Researcher: The target is a DUF4160 domain-containing protein from Actinomycetes: MGRRRVRRLTVASDRYLWSVSPNDTAPAVHLRKEGSRGELVVTFELGPGRFGPDGLLPSGMLMRTDGQVLNLNEPGVVRALLDQALAGGWAADDPTRTTLDGWDFFDAASIRP

The starting nanobody is: EVQLQASGGGFVQPGGSLRLSCAASGATGTVLVVGWFRQAPGKEREFVSAIIIGSGTTHYYADSVKGRFTISRDNSKNTVYLQMNSLRAEDTATYYCAWQYVTGSDYLYTYWGQGTQVTVSS

Modelled complex:
């Protein structure tokens, strides 16, 4: 069993800790603002048209039927997911666990100008 | 029934080159991923390279082979190649290809070839 590595992401003056859980049915990105008690979990439930690596691609890779790919290990991807959650109203200081469907953010996270 | 034929392996000296081929037949869907993997005796199978076929083609390589190996696909789209240059003893392994297809129900199916042996030795 692999242990999740916690990494840092800086957004302006704020620092976030994040990790990827390689769950076989629902990979997820876990985020927390440093110094805050809230937790954000962005999940990618696998199923029809929504594929994970299943040993063929490197861990953390997600794919849709149209062949679009998202690599959850890229800090830029994680930043895009965070931006979407914040825009949608996630409150990092709320001491609850917020779970969001990451597939709703897939296009925004995969399209980087 | 999908059938994958991997070929092109052989014996080669360090620094040499080989070109592996993976030909697919019987496929009835849209191919999304073609990958190459290798397994040496006593080791776990490891990722080598993959093509992801979507609105644009994306190529991936394991760090150990970047700059030495090139994955490509022929115009017929039924054959994928792995050009292996600057071969090293540690590249010795059985090389397997795998194809992932999507059918009309948005389910992903993975098919594996039987493998081809690459031996890099003085």
């Amino acid at each position: 069993m692999g242990r999740r590595r916690v990494r840092r992401l800086t957004v302006a003056s704020d620092r976030y800790l994040w990790s990827v859980s390689p769950n076989d049915t629902a990979p997820a990105v876990h985020l927390r603002k440093e110094g805050s008690r809230g937790e954000l979990v962005v999940t990618f439930e696998l199923g029809p048209g929504r594929f994970g690596p299943d040993g063929l691609l490197p861990s953390g890779m997600l794919m849709r039927t149209d062949g679009q790919v998202l690599n959850l290990n890229e800090p830029g991807v994680v930043r895009a997911l965070l931006d979407q959650a914040l825009a949608g109203g996630w409150a990092a200081d709320d001491p609850t666990r917020t779970t969001l469907d990451g597939w709703d953010f897939f296009d925004a996270a995969s399209i980087r100008p | 029934e999908v059938q994958l034929q991997a070929s092109g392996g052989g014996f080669v000296q360090p620094g040499g080159s080989l070109r592996l081929s993976c030909a697919a037949s019987g496929a009835t869907g849209t191919v999304l991923v073609v990958g190459w993997f290798r397994q040496a005796p006593g080791k776990e199978r490891e990722f080598v390279s993959a093509i992801i076929i979507g609105s644009g083609t994306t190529h991936y390589y394991a760090d150990s082979v970047k700059g030495r190996f090139t994955i490509s696909r022929d115009n017929s789209k039924n054959t994928v190649y792995l050009q292996m240059n600057s071969l090293r003893a540690e590249d010795t392994a059985t090389y397997y290809c795998a194809w992932q297809y999507v059918t009309g129900s948005d389910y992903l199916y993975t098919y594996w070839g039987q493998g081809t042996q690459v031996t890099v030795s003085s």

Modeller: All structures and binding effects here are computed, and only experiments could confirm them.

Researcher: The first step mutates the binder with V33F and Q100L. V33 in CDR1 touches target L56, L57 and M63, while Q100 in CDR3 meets target L56. What happens?

Modeller: The pair is predicted to weaken binding. No reliable pose emerges, so crowding by phenylalanine is only a possibility.

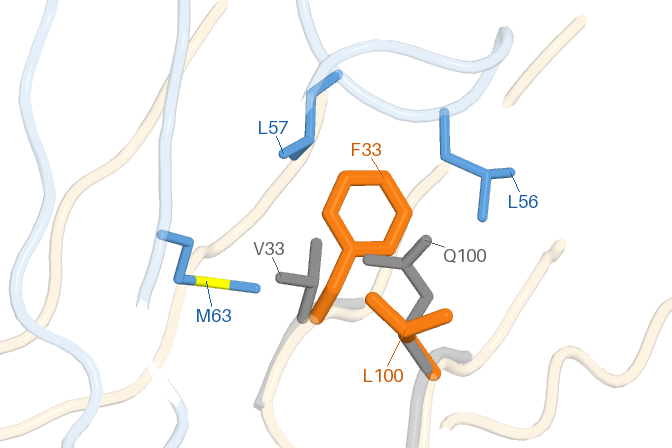
V33F and Q100L beside target L56, L57 and M63, with old side chains gray, new ones orange and target residues blue. These views use one predicted model apiece and draw its polar contacts as dashes; the text counts only contacts that most of the models share.

Researcher: What about Y107V and L108M, where CDR3 rests against target P48 and F51, respectively?

Modeller: Predicted binding is essentially unchanged, so the parent stays. Methionine keeps the target F51 contact, while valine only grazes that ring. The tyrosine seems dispensable.

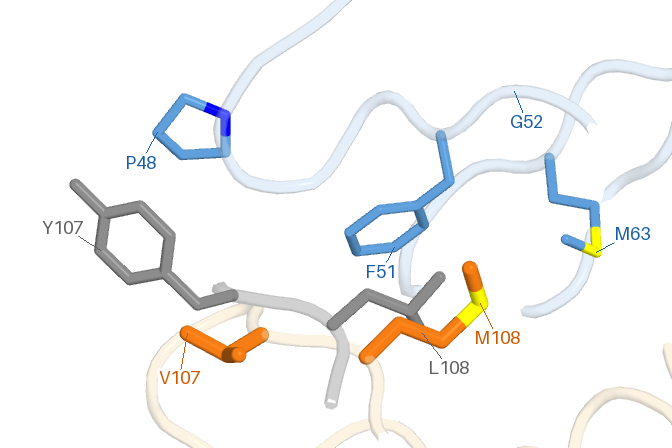
Y107V and L108M near target P48 and F51.

Researcher: And G54Q, Q100Y and D106Y? G54 in CDR2 brushes target D66 and G67, and Q100 touches target L56. D106 contacts target P48 and hydrogen-bonds to target G49 and T65.

Modeller: The modelled interaction gets weaker, with no dependable pose. All three side chains grow, so space may be limiting.

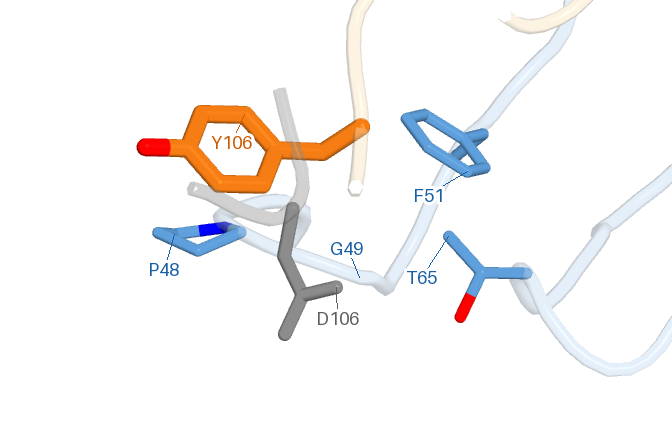
D106Y with target P48, G49, F51 and T65.

Researcher: Next are L108S and Y109I. L108 lies against target F51, and Y109 has no steady contact.

Modeller: These are computed to be favorable and give the new parent. Serine still touches target F51. Q100 trades packing against target L56 for a hydrogen bond to the target G52 backbone, and binder L32 leaves target M63. Smaller residues may let CDR3 resettle, though neither mutation can be credited alone.

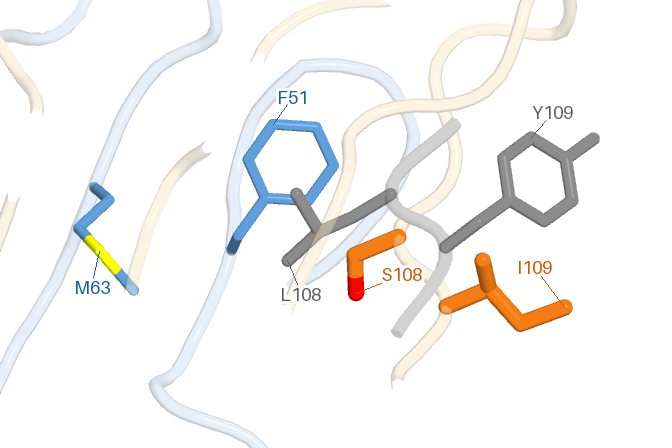
L108S and Y109I beside target F51 and M63.

Researcher: How about T58L, D106E and T110V? T58 lacks a steady contact, and D106 engages target P48, G49 and T65. T110 touches target L56 and hydrogen-bonds to target D54.

Modeller: The modelled interaction gets stronger, and all three carry forward. Binder L58 reaches target V69, E106 keeps a backbone bond to target G49 and now packs against target T65, and V110 retains target L56. The pose shifts: binder I52 gains target P58 and M61, and L32 regains target M63, while some other contacts go. Added nonpolar packing may outweigh the lost hydrogen bonds.

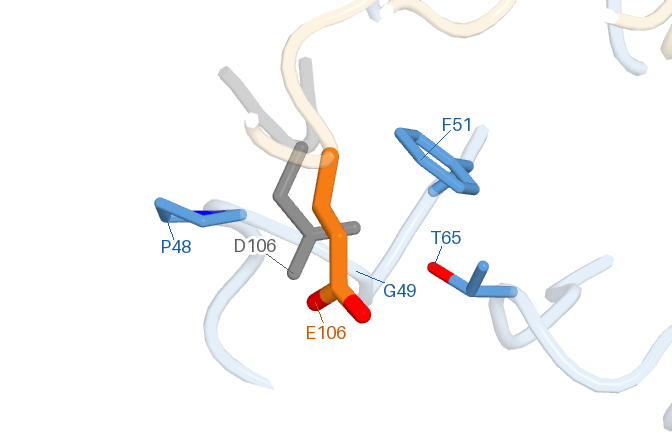
D106E among target P48, G49, F51 and T65.

Researcher: What of S55L and W99R? S55 shares a backbone hydrogen bond with target G67, and W99 skims target L56.

Modeller: They are predicted to weaken binding greatly. Leucine keeps the bond and adds target Q68, and arginine still skims target L56. Other contacts come and go without explaining the drop. Replacing a large aromatic with a charge might disturb the base of CDR3.

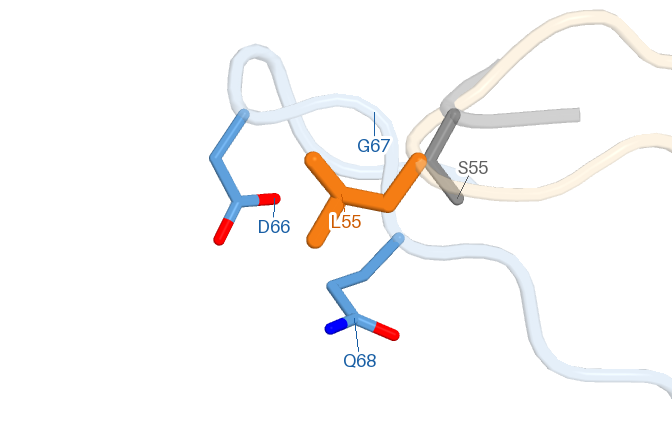
S55L alongside target D66, G67 and Q68.

Researcher: Then L32S and Q100K? L32 sits against target F51 and M63. Q100 now touches target G55 and L56, hydrogen-bonding to the latter's backbone.

Modeller: This is computed to be highly unfavorable, and the pose is uncertain. Removing a hydrophobic side chain and adding a charge probably suit this nonpolar patch poorly.

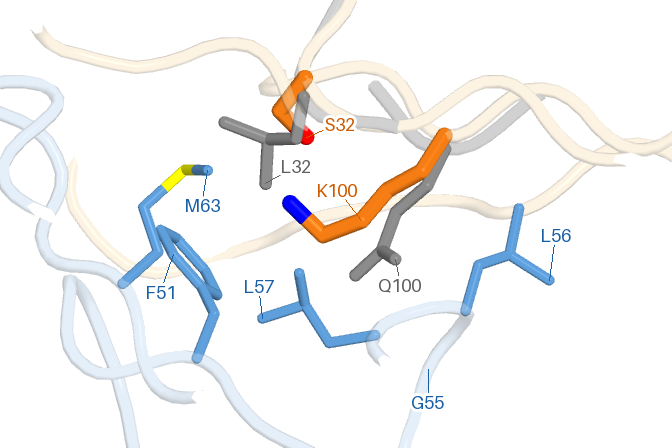
L32S and Q100K laid onto the parent's pose, near target F51, L56 and M63.

Researcher: Consider G35Y and L58I. G35 lightly contacts target L56, and L58 meets target V69.

Modeller: The modelled interaction gets much weaker. No trustworthy pose results, but tyrosine may not fit where glycine sits.

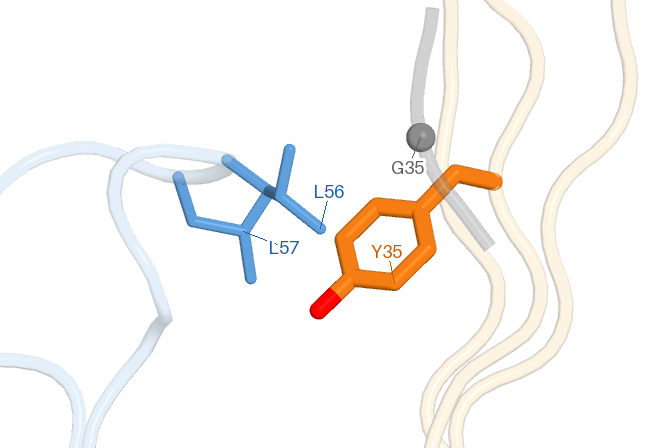
G35Y next to target L56 and L57.

Researcher: What do V34M, E106G and S108L do? V34 has no stable contact, E106 touches target P48, G49 and T65, and S108 touches target F51.

Modeller: They are predicted to weaken binding sharply, leaving no clear pose. The starting design accommodates leucine at 108, so I suspect the lost glutamate or methionine disturbing the nanobody's core.

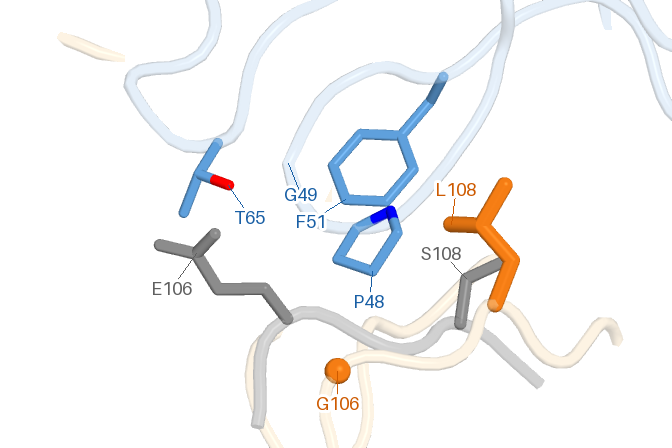
E106G and S108L with target P48, G49, F51 and T65.

Researcher: And V33P with Q100M? V33 contacts target L56 and L57, and Q100 bonds to the target L56 backbone.

Modeller: The pair is computed to be very unfavorable, without a reliable pose. Proline could distort the strand, and methionine cannot replace glutamine's hydrogen bonding.

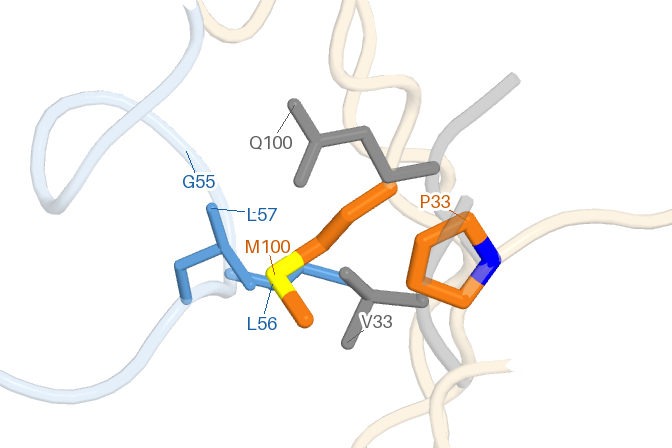
V33P and Q100M on the parent's pose, beside target G55, L56 and L57.

Researcher: Next come G54D, Q100Y and V110S. G54 grazes target M63 and G67, and the other two lean on target L56.

Modeller: The modelled interaction becomes far weaker, and its geometry is unresolved. Swapping in a bulky ring and a small polar group may spoil the fit around target L56.

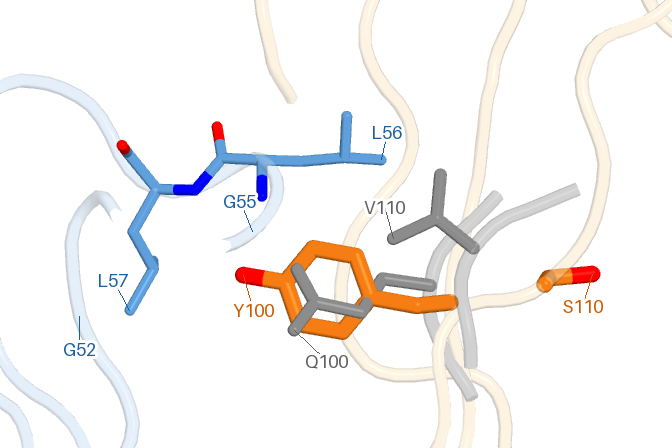
Q100Y and V110S on the parent's pose, near target G55, L56 and L57.

Researcher: How about S55G and E106D? Their backbones bond to target G67 and G49, respectively, and E106 also touches target P48 and T65.

Modeller: These are predicted to weaken binding. Both backbone bonds survive, but aspartate loses packing against target G49 and T65, and I52 loses target M61. Glutamate's reach may matter, or glycine may loosen CDR2.

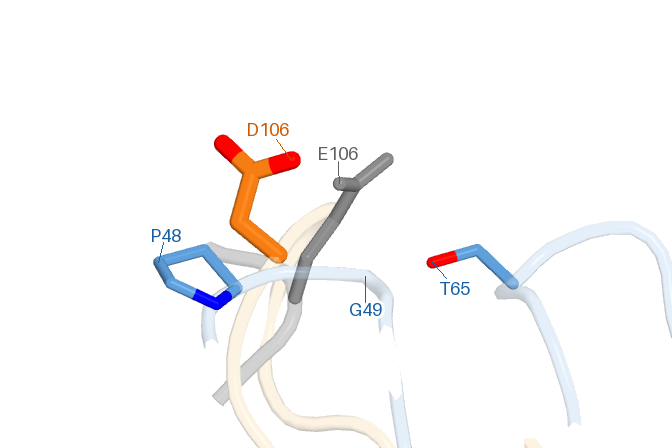
E106D beside target P48, G49 and T65.

Researcher: What about V33M, W99F and Q100V? All three positions touch target L56, W99 only faintly.

Modeller: The combination is computed to be strongly unfavorable, with no credible pose. Again, changing V33 and Q100 together may disrupt the fit around that leucine.

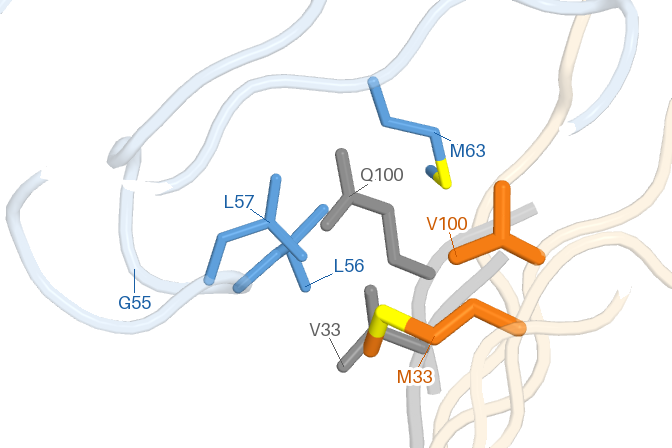
V33M and Q100V near target G55, L56, L57 and M63.

Researcher: And G35D with S105G? G35 just reaches target L56, and S105 brushes target P48.

Modeller: The modelled interaction gets much weaker, and placement is uncertain. As with tyrosine, position 35 may lack room, and burying a charge is costly.

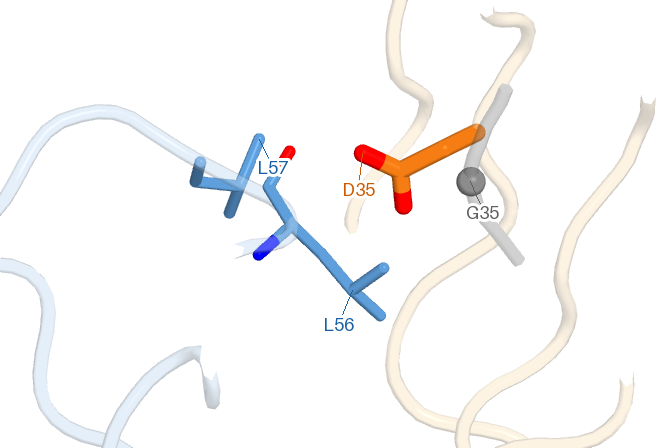
G35D with target L56 and L57.

Researcher: Then L32I and S55I? L32 touches target F51 and M63, and S55 bonds to the target G67 backbone.

Modeller: They are predicted to strengthen binding and form the new parent. Those contacts persist, and I55 adds packing against target G67 and Q68, a plausible source of the gain. Framework F47 and W112 regain target P58 and L56, respectively, while contacts from Q100 to target G55 and E106 to target P48 lapse.

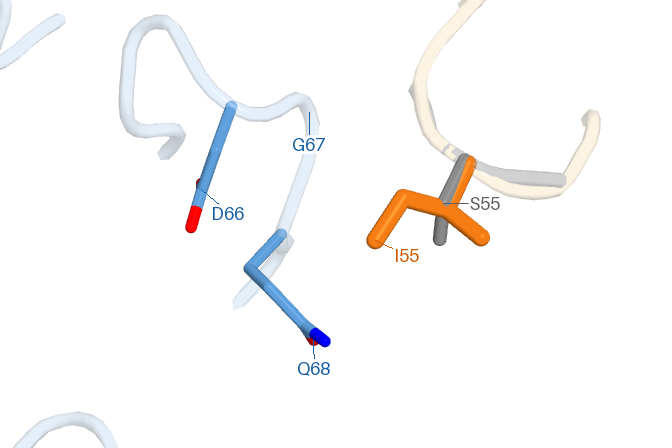
S55I alongside target D66, G67 and Q68.

Researcher: What of I32V, I53T and G54R? I32 meets target F51 and M63, and the other two graze that methionine.

Modeller: This is computed to be highly unfavorable, with no dependable pose. Like glutamine and aspartate, arginine may disturb a loop that prefers glycine, though none is tested alone.

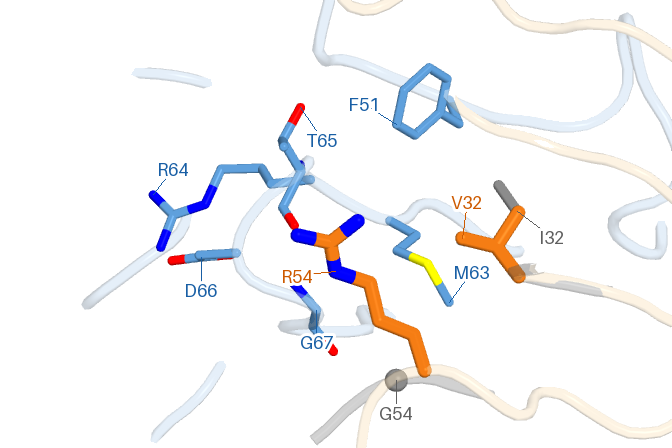
G54R and I32V on the parent's pose, near target F51, M63, D66 and G67.

Researcher: Consider V31P and Y107Q. V31 makes no steady contact, and Y107 rests on target P48.

Modeller: The modelled interaction stays about level, and the parent is kept. Glutamine only skims target P48 and F51, but E106 regains that proline, perhaps compensating.

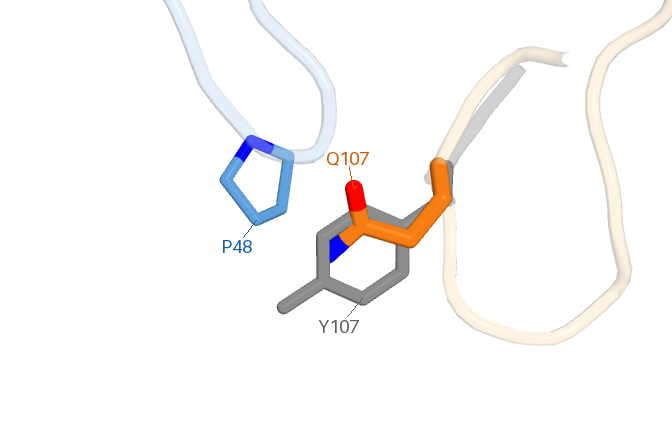
Y107Q next to target P48.

Researcher: How do I55V and S108P fare? I55 engages target G67 and Q68, and S108 touches target F51.

Modeller: They are predicted to weaken binding greatly. Proline keeps the target F51 contact, but valine loses the backbone bond and most packing. That loss may be responsible, though proline could also strain CDR3.

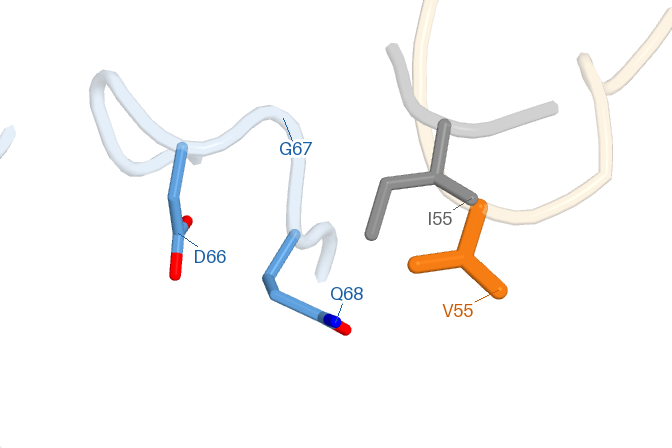
I55V beside target D66, G67 and Q68.

Researcher: And V33W with A98F? Both positions contact target L56, and V33 also meets target L57.

Modeller: The modelled interaction gets far weaker. With no reliable pose, I can only infer that two large rings overfill the space for target L56.

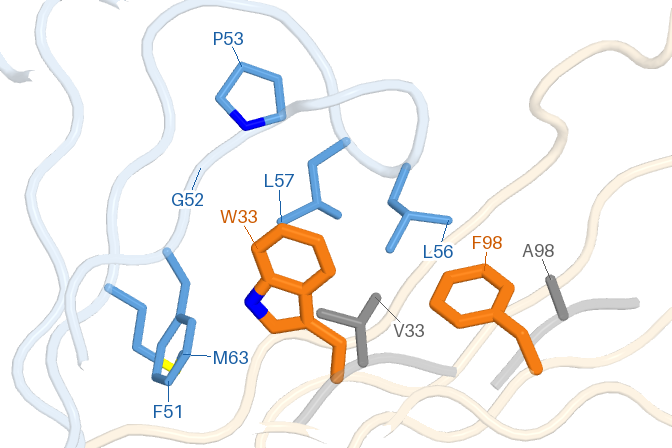
V33W and A98F near target F51, L56, L57 and M63.

Researcher: Which design is best overall?

Modeller: The one carrying L32I, S55I, T58L, D106E, L108S, Y109I and T110V. It is predicted to bind far better than the start, with moderate confidence in its interface.

Its sequence is: EVQLQASGGGFVQPGGSLRLSCAASGATGTVIVVGWFRQAPGKEREFVSAIIIGIGTLHYYADSVKGRFTISRDNSKNTVYLQMNSLRAEDTATYYCAWQYVTGSEYSIVYWGQGTQVTVSS

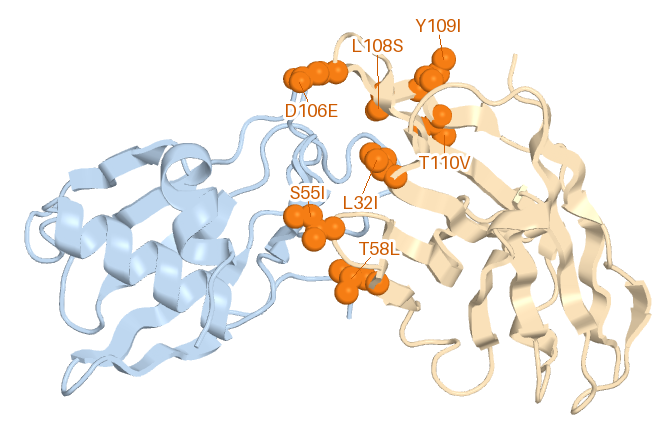
The final complex, with the target pale blue, the binder pale orange and side chains that differ from the start as orange spheres.

Researcher: What does this target want from a binder?

Modeller: The predictions favor a snug, mostly nonpolar cradle for target L56, built from binder V33, F37, A98, V110 and W112, with Q100 supplying a hydrogen bond. They favor aliphatic side chains nearby: I32 on target F51 and M63, I52 on target L57, P58 and M61, and L58 on target V69. At the edges, binder I55 and E106 combine packing with backbone bonds to target G67 and G49. Serine suffices at binder position 108, and 107 appears tolerant.

They disfavor enlarging binder V33 or A98, replacing G35, G54 or Q100, and shrinking residues 32, 55 or 106. Because every mutation comes with others, these preferences remain inferences.